The target is the large subunit of molybdopterin converting factor from Corynebacterium.

Target sequence: MSTNPADPSYVAQDTGVLLGAEISNQPLQAPDISTPTMGAVVRFDGIVRNHDGGHGGVELLTYTCHPSAPQRIQEVAEEVLKDHPDVRLWCAHRIGDLQVGDAAFIVLAASAHRQAAFDAASTLADRVKAEVPIWKEQQFNDGNATWVGLE

Starting minibinder sequence: MKEVKRELIKIKKGKAINAKGKLVDVLAVKLKDPNGEWIIGMLAEILDDGYILHYYDLKGKAKKEKAKNEKELEKKIYKILNDVYNEFFN

Backbone model:
């Protein structure tokens, strides 16, 4: 491992790292993804809102996942890292019962360059939403419930 | 190979938002995992002349299948849930 900042590999030794890609039934705990070699950190938070689908009064949001989801989120994150090798990545999706204001989904990307961090974070967020089998059930204060996830 | 028991399956009528953003009537089919948590195993979209079953295969890929009536739907539900249970929970 290089400890010499003048060595061309000094920044490279901290890139290409997936710190984790998780499904969690606990409040999400994002790691410190930064290193002294990374000048940009991008964070995306998917937060439970008080309305959805034109309905006000969302009171409870429940996420469930297909049993393959822990493997799928890991595979998706690894593929994104392969396509964005100059970053450090992490993401997690929460499952279970969430309240308005809780984070359901967090993505972190770090890079030496701002655009690389943004691109990796955006790609990972999009791909997890499209490809990881997670269902969302919304319960409203009028007693109605809907599920989101039909493709 | 074990067959999933009925007490591990719960079906609830409700609504879902489809890819076009429209609310459709569904049966939500839930499976109880070994930790006692109810997870969504699939959604059966209710049509005038049958059902469209929305589920994920064992690799986590989204799939659709038609069922022409409740009897065919029930057979497909049990087949899919048995496969999931045996792959992930047995």

All structures and binding outcomes here are computer predictions, and none has been measured.

## Variant 1

There is reason to expect that G to M at position 41 of the binder, with Y to F at position 56, strengthens binding. M41 packs against target P67, which the glycine did not steadily reach, while binder I39 loses that contact. F56 still lies against target H66, P133 and W135, without the backbone hydrogen bond to H66. Binder V26 also gains contact with target W147. Added nonpolar packing may explain the gain, and this variant becomes the incumbent.

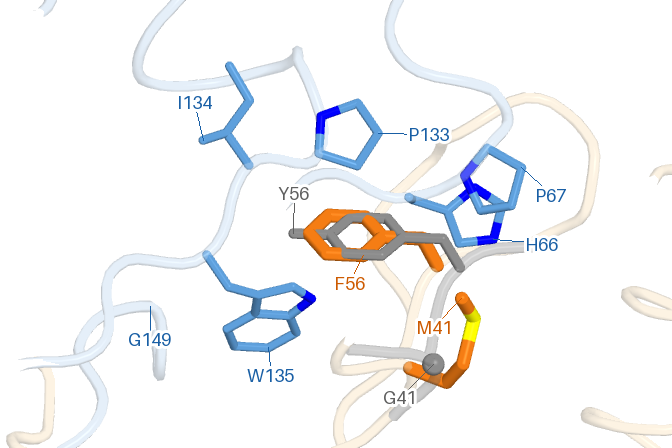
Y to F at position 56 and G to M at position 41 near target H66, P67, P133 and W135, with old side chains gray, new ones orange and target residues blue. Each close-up shows one of several predicted models, with close polar atoms joined by dashes; the text goes by what most predictions agree on, which may be fewer bonds.

## Variant 2

V to T at position 26, with F to L at position 89, pushes predicted binding sharply downward. The more polar T26 loses valine's contact with target W147, and the smaller L89, in the binder's helix, no longer holds target P67. Either loss of nonpolar packing could be responsible. The incumbent stays.

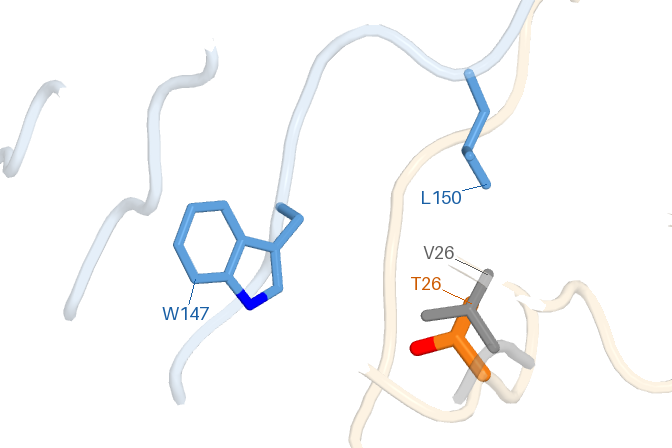
V to T at position 26, with target W147 and L150.

## Variant 3

The variant with I to Q at position 40 and F to Y at position 56 is predicted to bind better and becomes the incumbent. Q40, in the third strand, keeps isoleucine's packing against target W135 and W147. It also hydrogen bonds to W135 through its backbone and to W147 through its side chain. Y56 recovers the backbone hydrogen bond to target H66. These bonds plausibly outweigh the loss of binder V26's contact with W147.

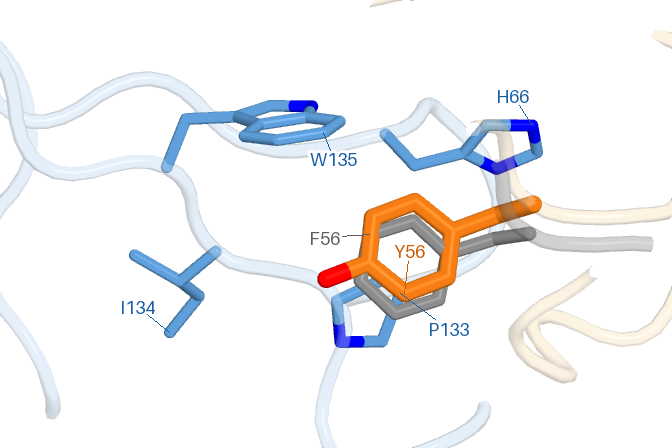
F to Y at position 56, with target H66, P133, I134 and W135.

## Variant 4

For K to E at position 30 and L to K at position 58, predicted affinity is down, and the incumbent stands. Binder K30 forms a salt bridge with target E137, which the negatively charged E30 cannot make. Loop position 58 only grazes target H66 and S68 with either residue, so the charge reversal is the likelier cause.

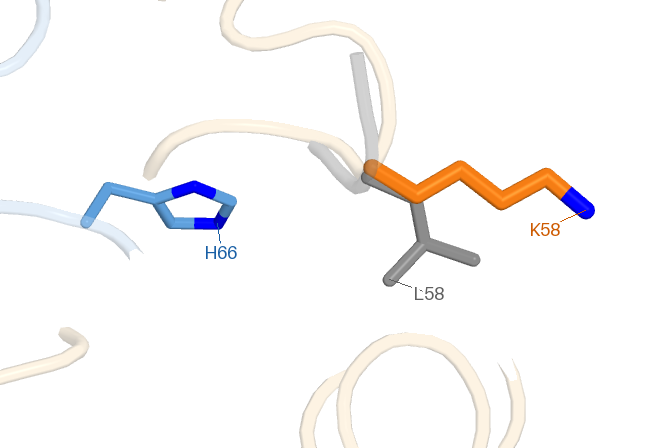
L to K at position 58, with target H66.

## Variant 5

A to N at position 16 and I to R at position 17 are expected to weaken binding, and neither is kept. Both sit in the first strand, which pairs with the target's backbone. N16 touches target L150 but loses W147. R17 reaches target G53 and hydrogen bonds to its backbone, yet binder positions 17 and 19 lose their backbone bonds to L150. The new contact apparently does not make up for the looser pairing.

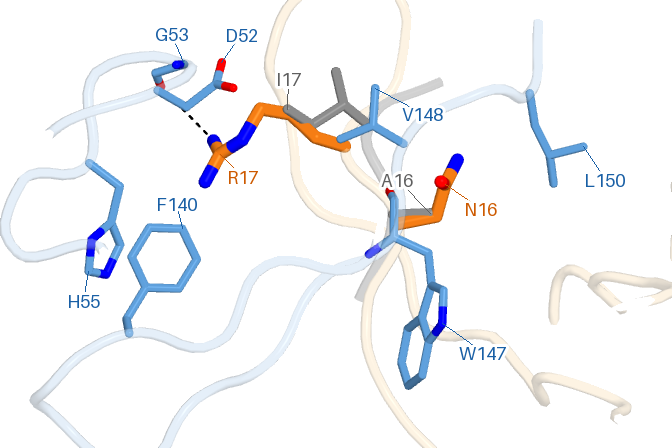
I to R at position 17 and A to N at position 16, with target G53, W147, V148 and L150.

## Variant 6

Q to E at position 40, with H to N at position 54, drives modelled binding far lower, leaving the incumbent in place. E40 still hydrogen bonds to target W147, but loses its packing there and the backbone bond to W135. It also puts a negative charge near target E137. N54 contacts target L150 as the histidine did, which points to repulsion and poorer fit at position 40.

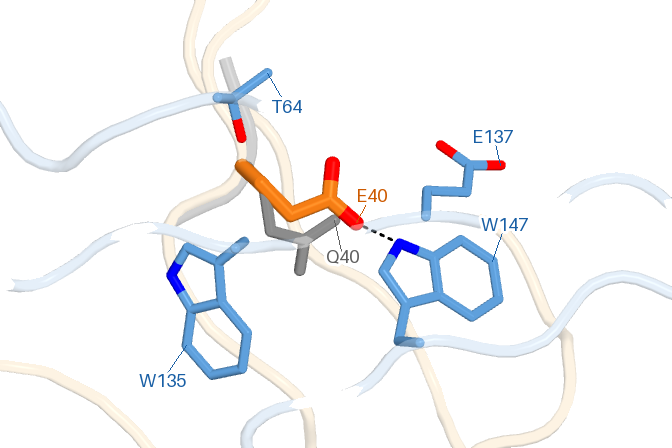
Q to E at position 40, with target W135, E137 and W147.

## Variant 7

The variant with M to F at position 41 and Y to M at position 56 is predicted to bind much worse and is dropped. The model cannot place this binder reliably, so its contacts are unknown. A rigid ring may fit poorly where M41 meets target P67, or methionine may be a poor replacement for the ring against target H66, P133 and W135.

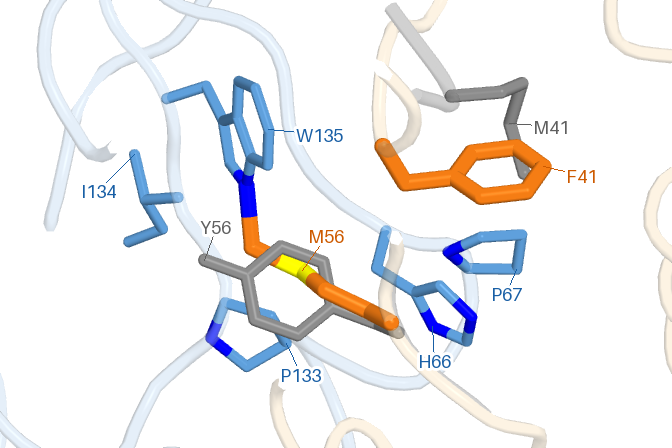
Y to M at position 56 and M to F at position 41, with target H66, P67, P133 and W135.

## Variant 8

With L to Y at position 23 and F to I at position 88, computed affinity falls steeply, and the variant is set aside. Y23 improves on leucine's marginal contact with target T146. In the helix, however, F88 covers target H66, P67 and S68, whereas I88 reaches only P67, and binder V84 loses that proline. The broad aromatic face seems to suit this loop better than a branched side chain.

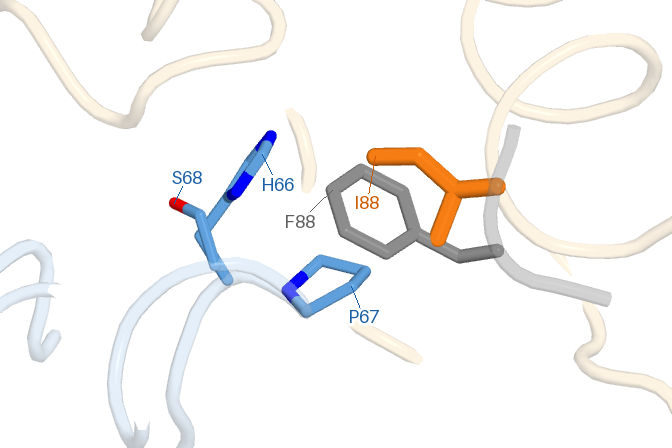
F to I at position 88, with target H66, P67 and S68.

## Variant 9

There is reason to expect that D to E at position 57, with L to P at position 58, makes binding much weaker. Both positions only brush target H66 and S68, before and after, but binder G60 loses its backbone hydrogen bond to S68. Proline restricts the backbone and may distort the turn leading to G60. The incumbent remains.

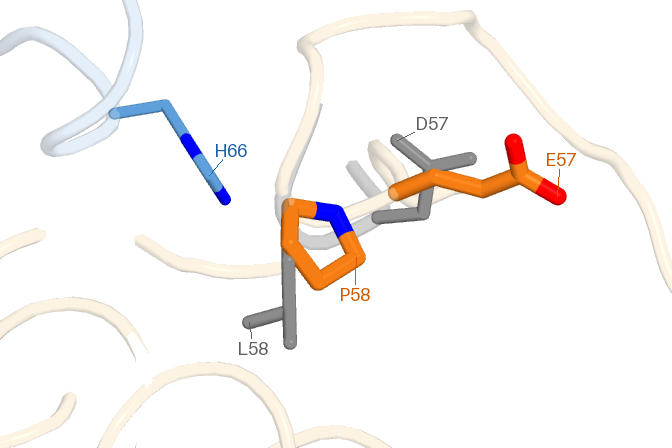
L to P at position 58 and D to E at position 57, with target H66.

## Variant 10

N to L at position 18 and I to V at position 39 lower predicted binding and are not carried forward. The direct changes are minor: L18 loses a faint contact with target L150, and V39 gains one with target C65. Elsewhere, binder A16 loses its packing on L150, A19 its backbone bond to L150, and Q40 its packing on target W147. The cost appears indirect, perhaps through a shift of the first strand.

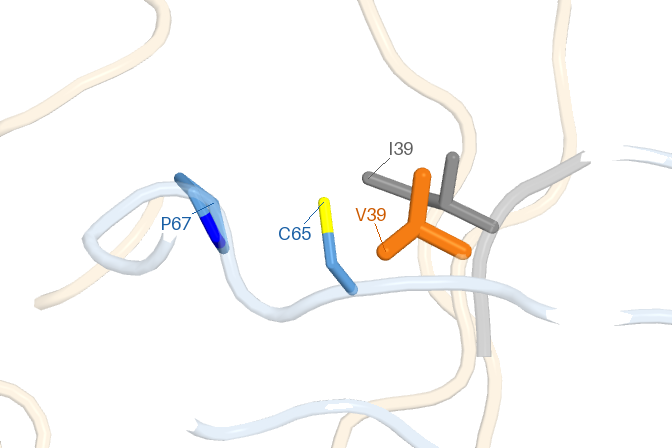
I to V at position 39, with target C65 and P67.

## Variant 11

The variant with I to Y at position 17 and Q to L at position 40 shows no clear predicted gain or loss, so the incumbent holds. Y17 packs against target T146 and V148 and keeps the backbone bond to W147, though not to L150. L40 packs against target W135 and W147 without glutamine's hydrogen bonds. Binder V26 regains target W147, while V84 loses target P67. New packing may roughly offset these losses.

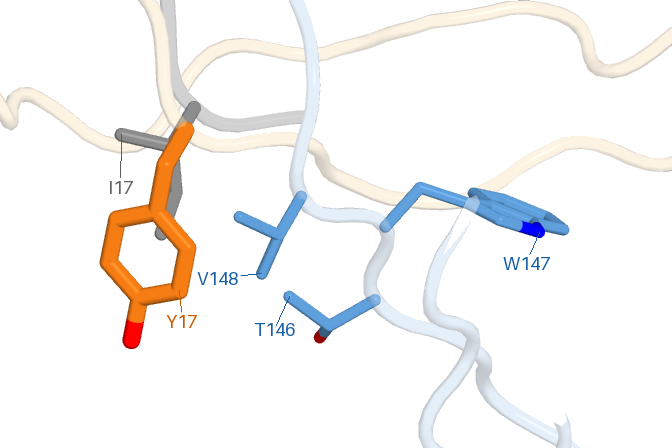
I to Y at position 17, with target T146, W147 and V148.

## Variant 12

For K to E at position 30 and M to K at position 41, predicted affinity is sharply down, and the variant is rejected. No reliable bound arrangement emerges. E30 again rules out the salt bridge to target E137, and K41 brings a charge to where methionine packed against target P67. The drop exceeds that of variant 4, suggesting an added cost from K41.

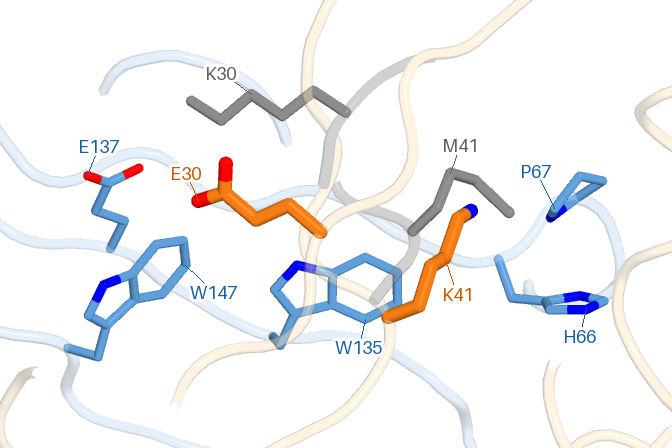
M to K at position 41 and K to E at position 30, with target P67, W135 and E137.

## Variant 13

L to N at position 43 and E to A at position 45 are expected to weaken binding, and the incumbent is retained. Binder L43 spans target W135, W147 and L150, whereas the polar N43 touches only W135. A45 loses glutamate's contact with L150. Both substitutions reduce coverage of this hydrophobic patch, the probable reason for the decline.

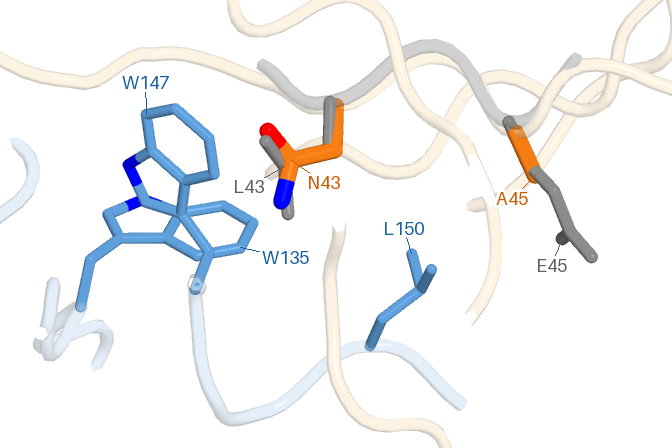
L to N at position 43 and E to A at position 45, with target W135, W147 and L150.

## Variant 14

G to S at position 14, with A to M at position 16, leaves modelled binding about level and is not adopted. S14 barely reaches target A145 and W147. M16 keeps target W147 and trades L150 for G149. Binder I17 and Y56 gain contacts, including hydrogen bonds to the backbone of target G149 and I134 respectively, while binder A19 and A28 lose theirs. The interface seems rearranged without net benefit.

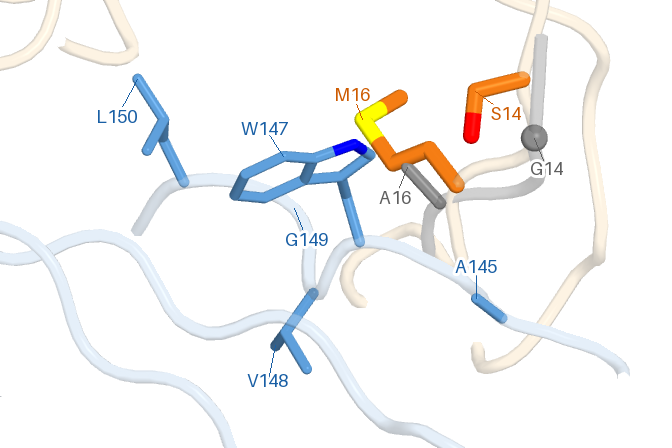
A to M at position 16 and G to S at position 14, with target A145, W147, G149 and L150.

## Variant 15

The variant with M to A at position 42 and K to Y at position 61 is predicted to bind better and becomes the incumbent. Position 42 only skims target W135 with either residue. Binder K61 has no steady contact, and in the starting design it lay near the like charge of target R72. Y61 packs against that arginine, a partner well suited to an aromatic ring, and is the likelier source of the gain.

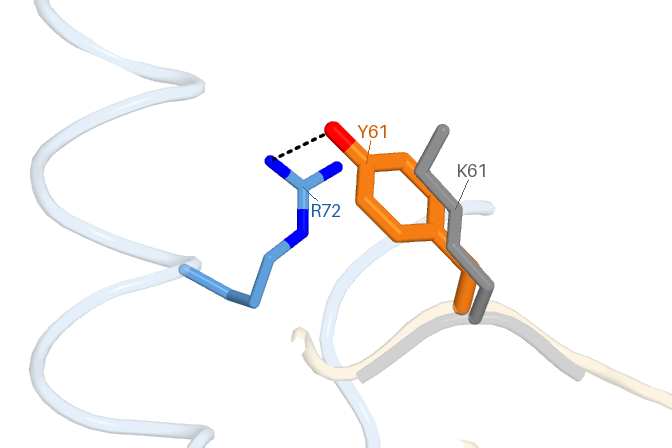
K to Y at position 61, with target R72.

## Variant 16

With A to K at position 16 and Y to F at position 56, computed affinity is essentially flat, and the incumbent stays. K16 exchanges packing on target W147 and L150 for a hydrogen bond to the L150 backbone, while binder I17 and A19 lose backbone bonds to the target. F56 keeps target H66, P133 and W135 and adds L150, suggesting that the ring matters more here than the hydroxyl.

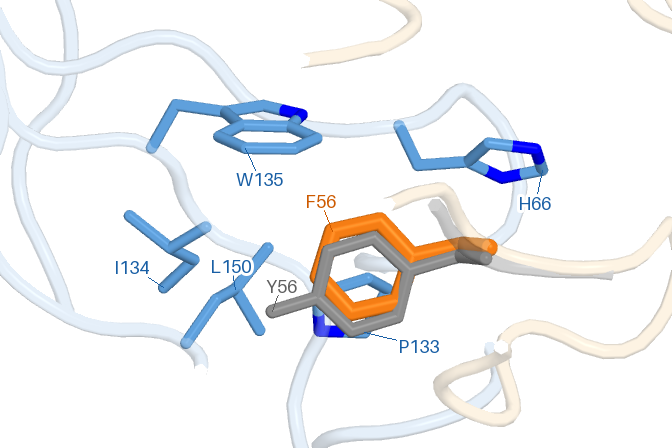
Y to F at position 56, with target H66, P133, W135 and L150.

## Variant 17

There is reason to expect that K to R at position 12, with L to W at position 43, weakens binding, and neither is kept. R12 preserves the salt bridge to target E137 but loses packing on W147. W43, despite its size, contacts only target W135, giving up W147 and L150. Binder K15 and A19 also lose backbone bonds to target A145 and L150. Tryptophan may be too bulky for the space that leucine fills.

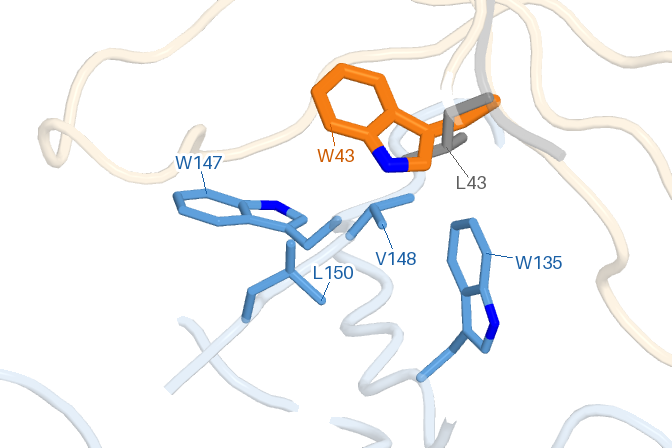
L to W at position 43, with target W135, W147 and L150.

## What the predictions favor

The best design is variant 15, which has a confidently modelled interface and is predicted to bind far better than the start. It carries I to Q at position 40, G to M at position 41, M to A at position 42 and K to Y at position 61.

Final sequence: MKEVKRELIKIKKGKAINAKGKLVDVLAVKLKDPNGEWIQMALAEILDDGYILHYYDLKGYAKKEKAKNEKELEKKIYKILNDVYNEFFN

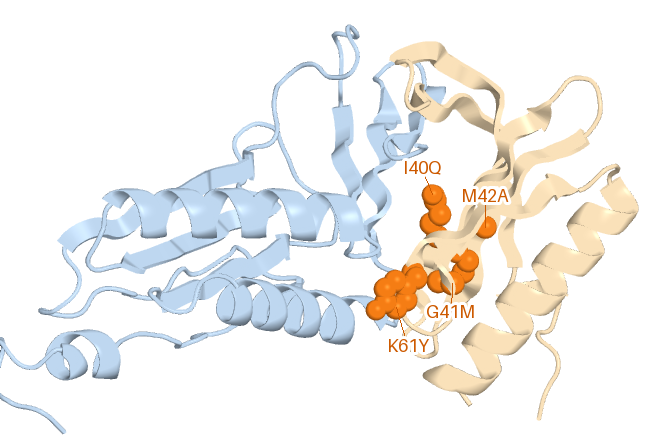
The final complex, with the target pale blue, the binder pale orange and side chains that differ from the start as orange spheres.

Because substitutions come in pairs, the preferences of single positions remain inferences. The predictions favor covering target W135, W147 and L150 with leucine at binder position 43 and an uncharged residue at 40, where glutamine adds hydrogen bonds and leucine appears tolerable. Binder positions 15, 17 and 19 supply backbone pairing with target A145, W147 and L150.

Around target H66, P67 and S68, they favor methionine at binder position 41, an aromatic ring at 56, phenylalanines at 88 and 89, and an undisturbed turn leading to G60. Target E137 suits lysines at binder positions 12 and 30, and target R72 suits tyrosine at 61.

They disfavor acidic residues at binder positions 30 and 40, lysine or phenylalanine at 41, asparagine or tryptophan at 43, proline at 58, and smaller replacements for the aromatic rings at 56, 88 and 89.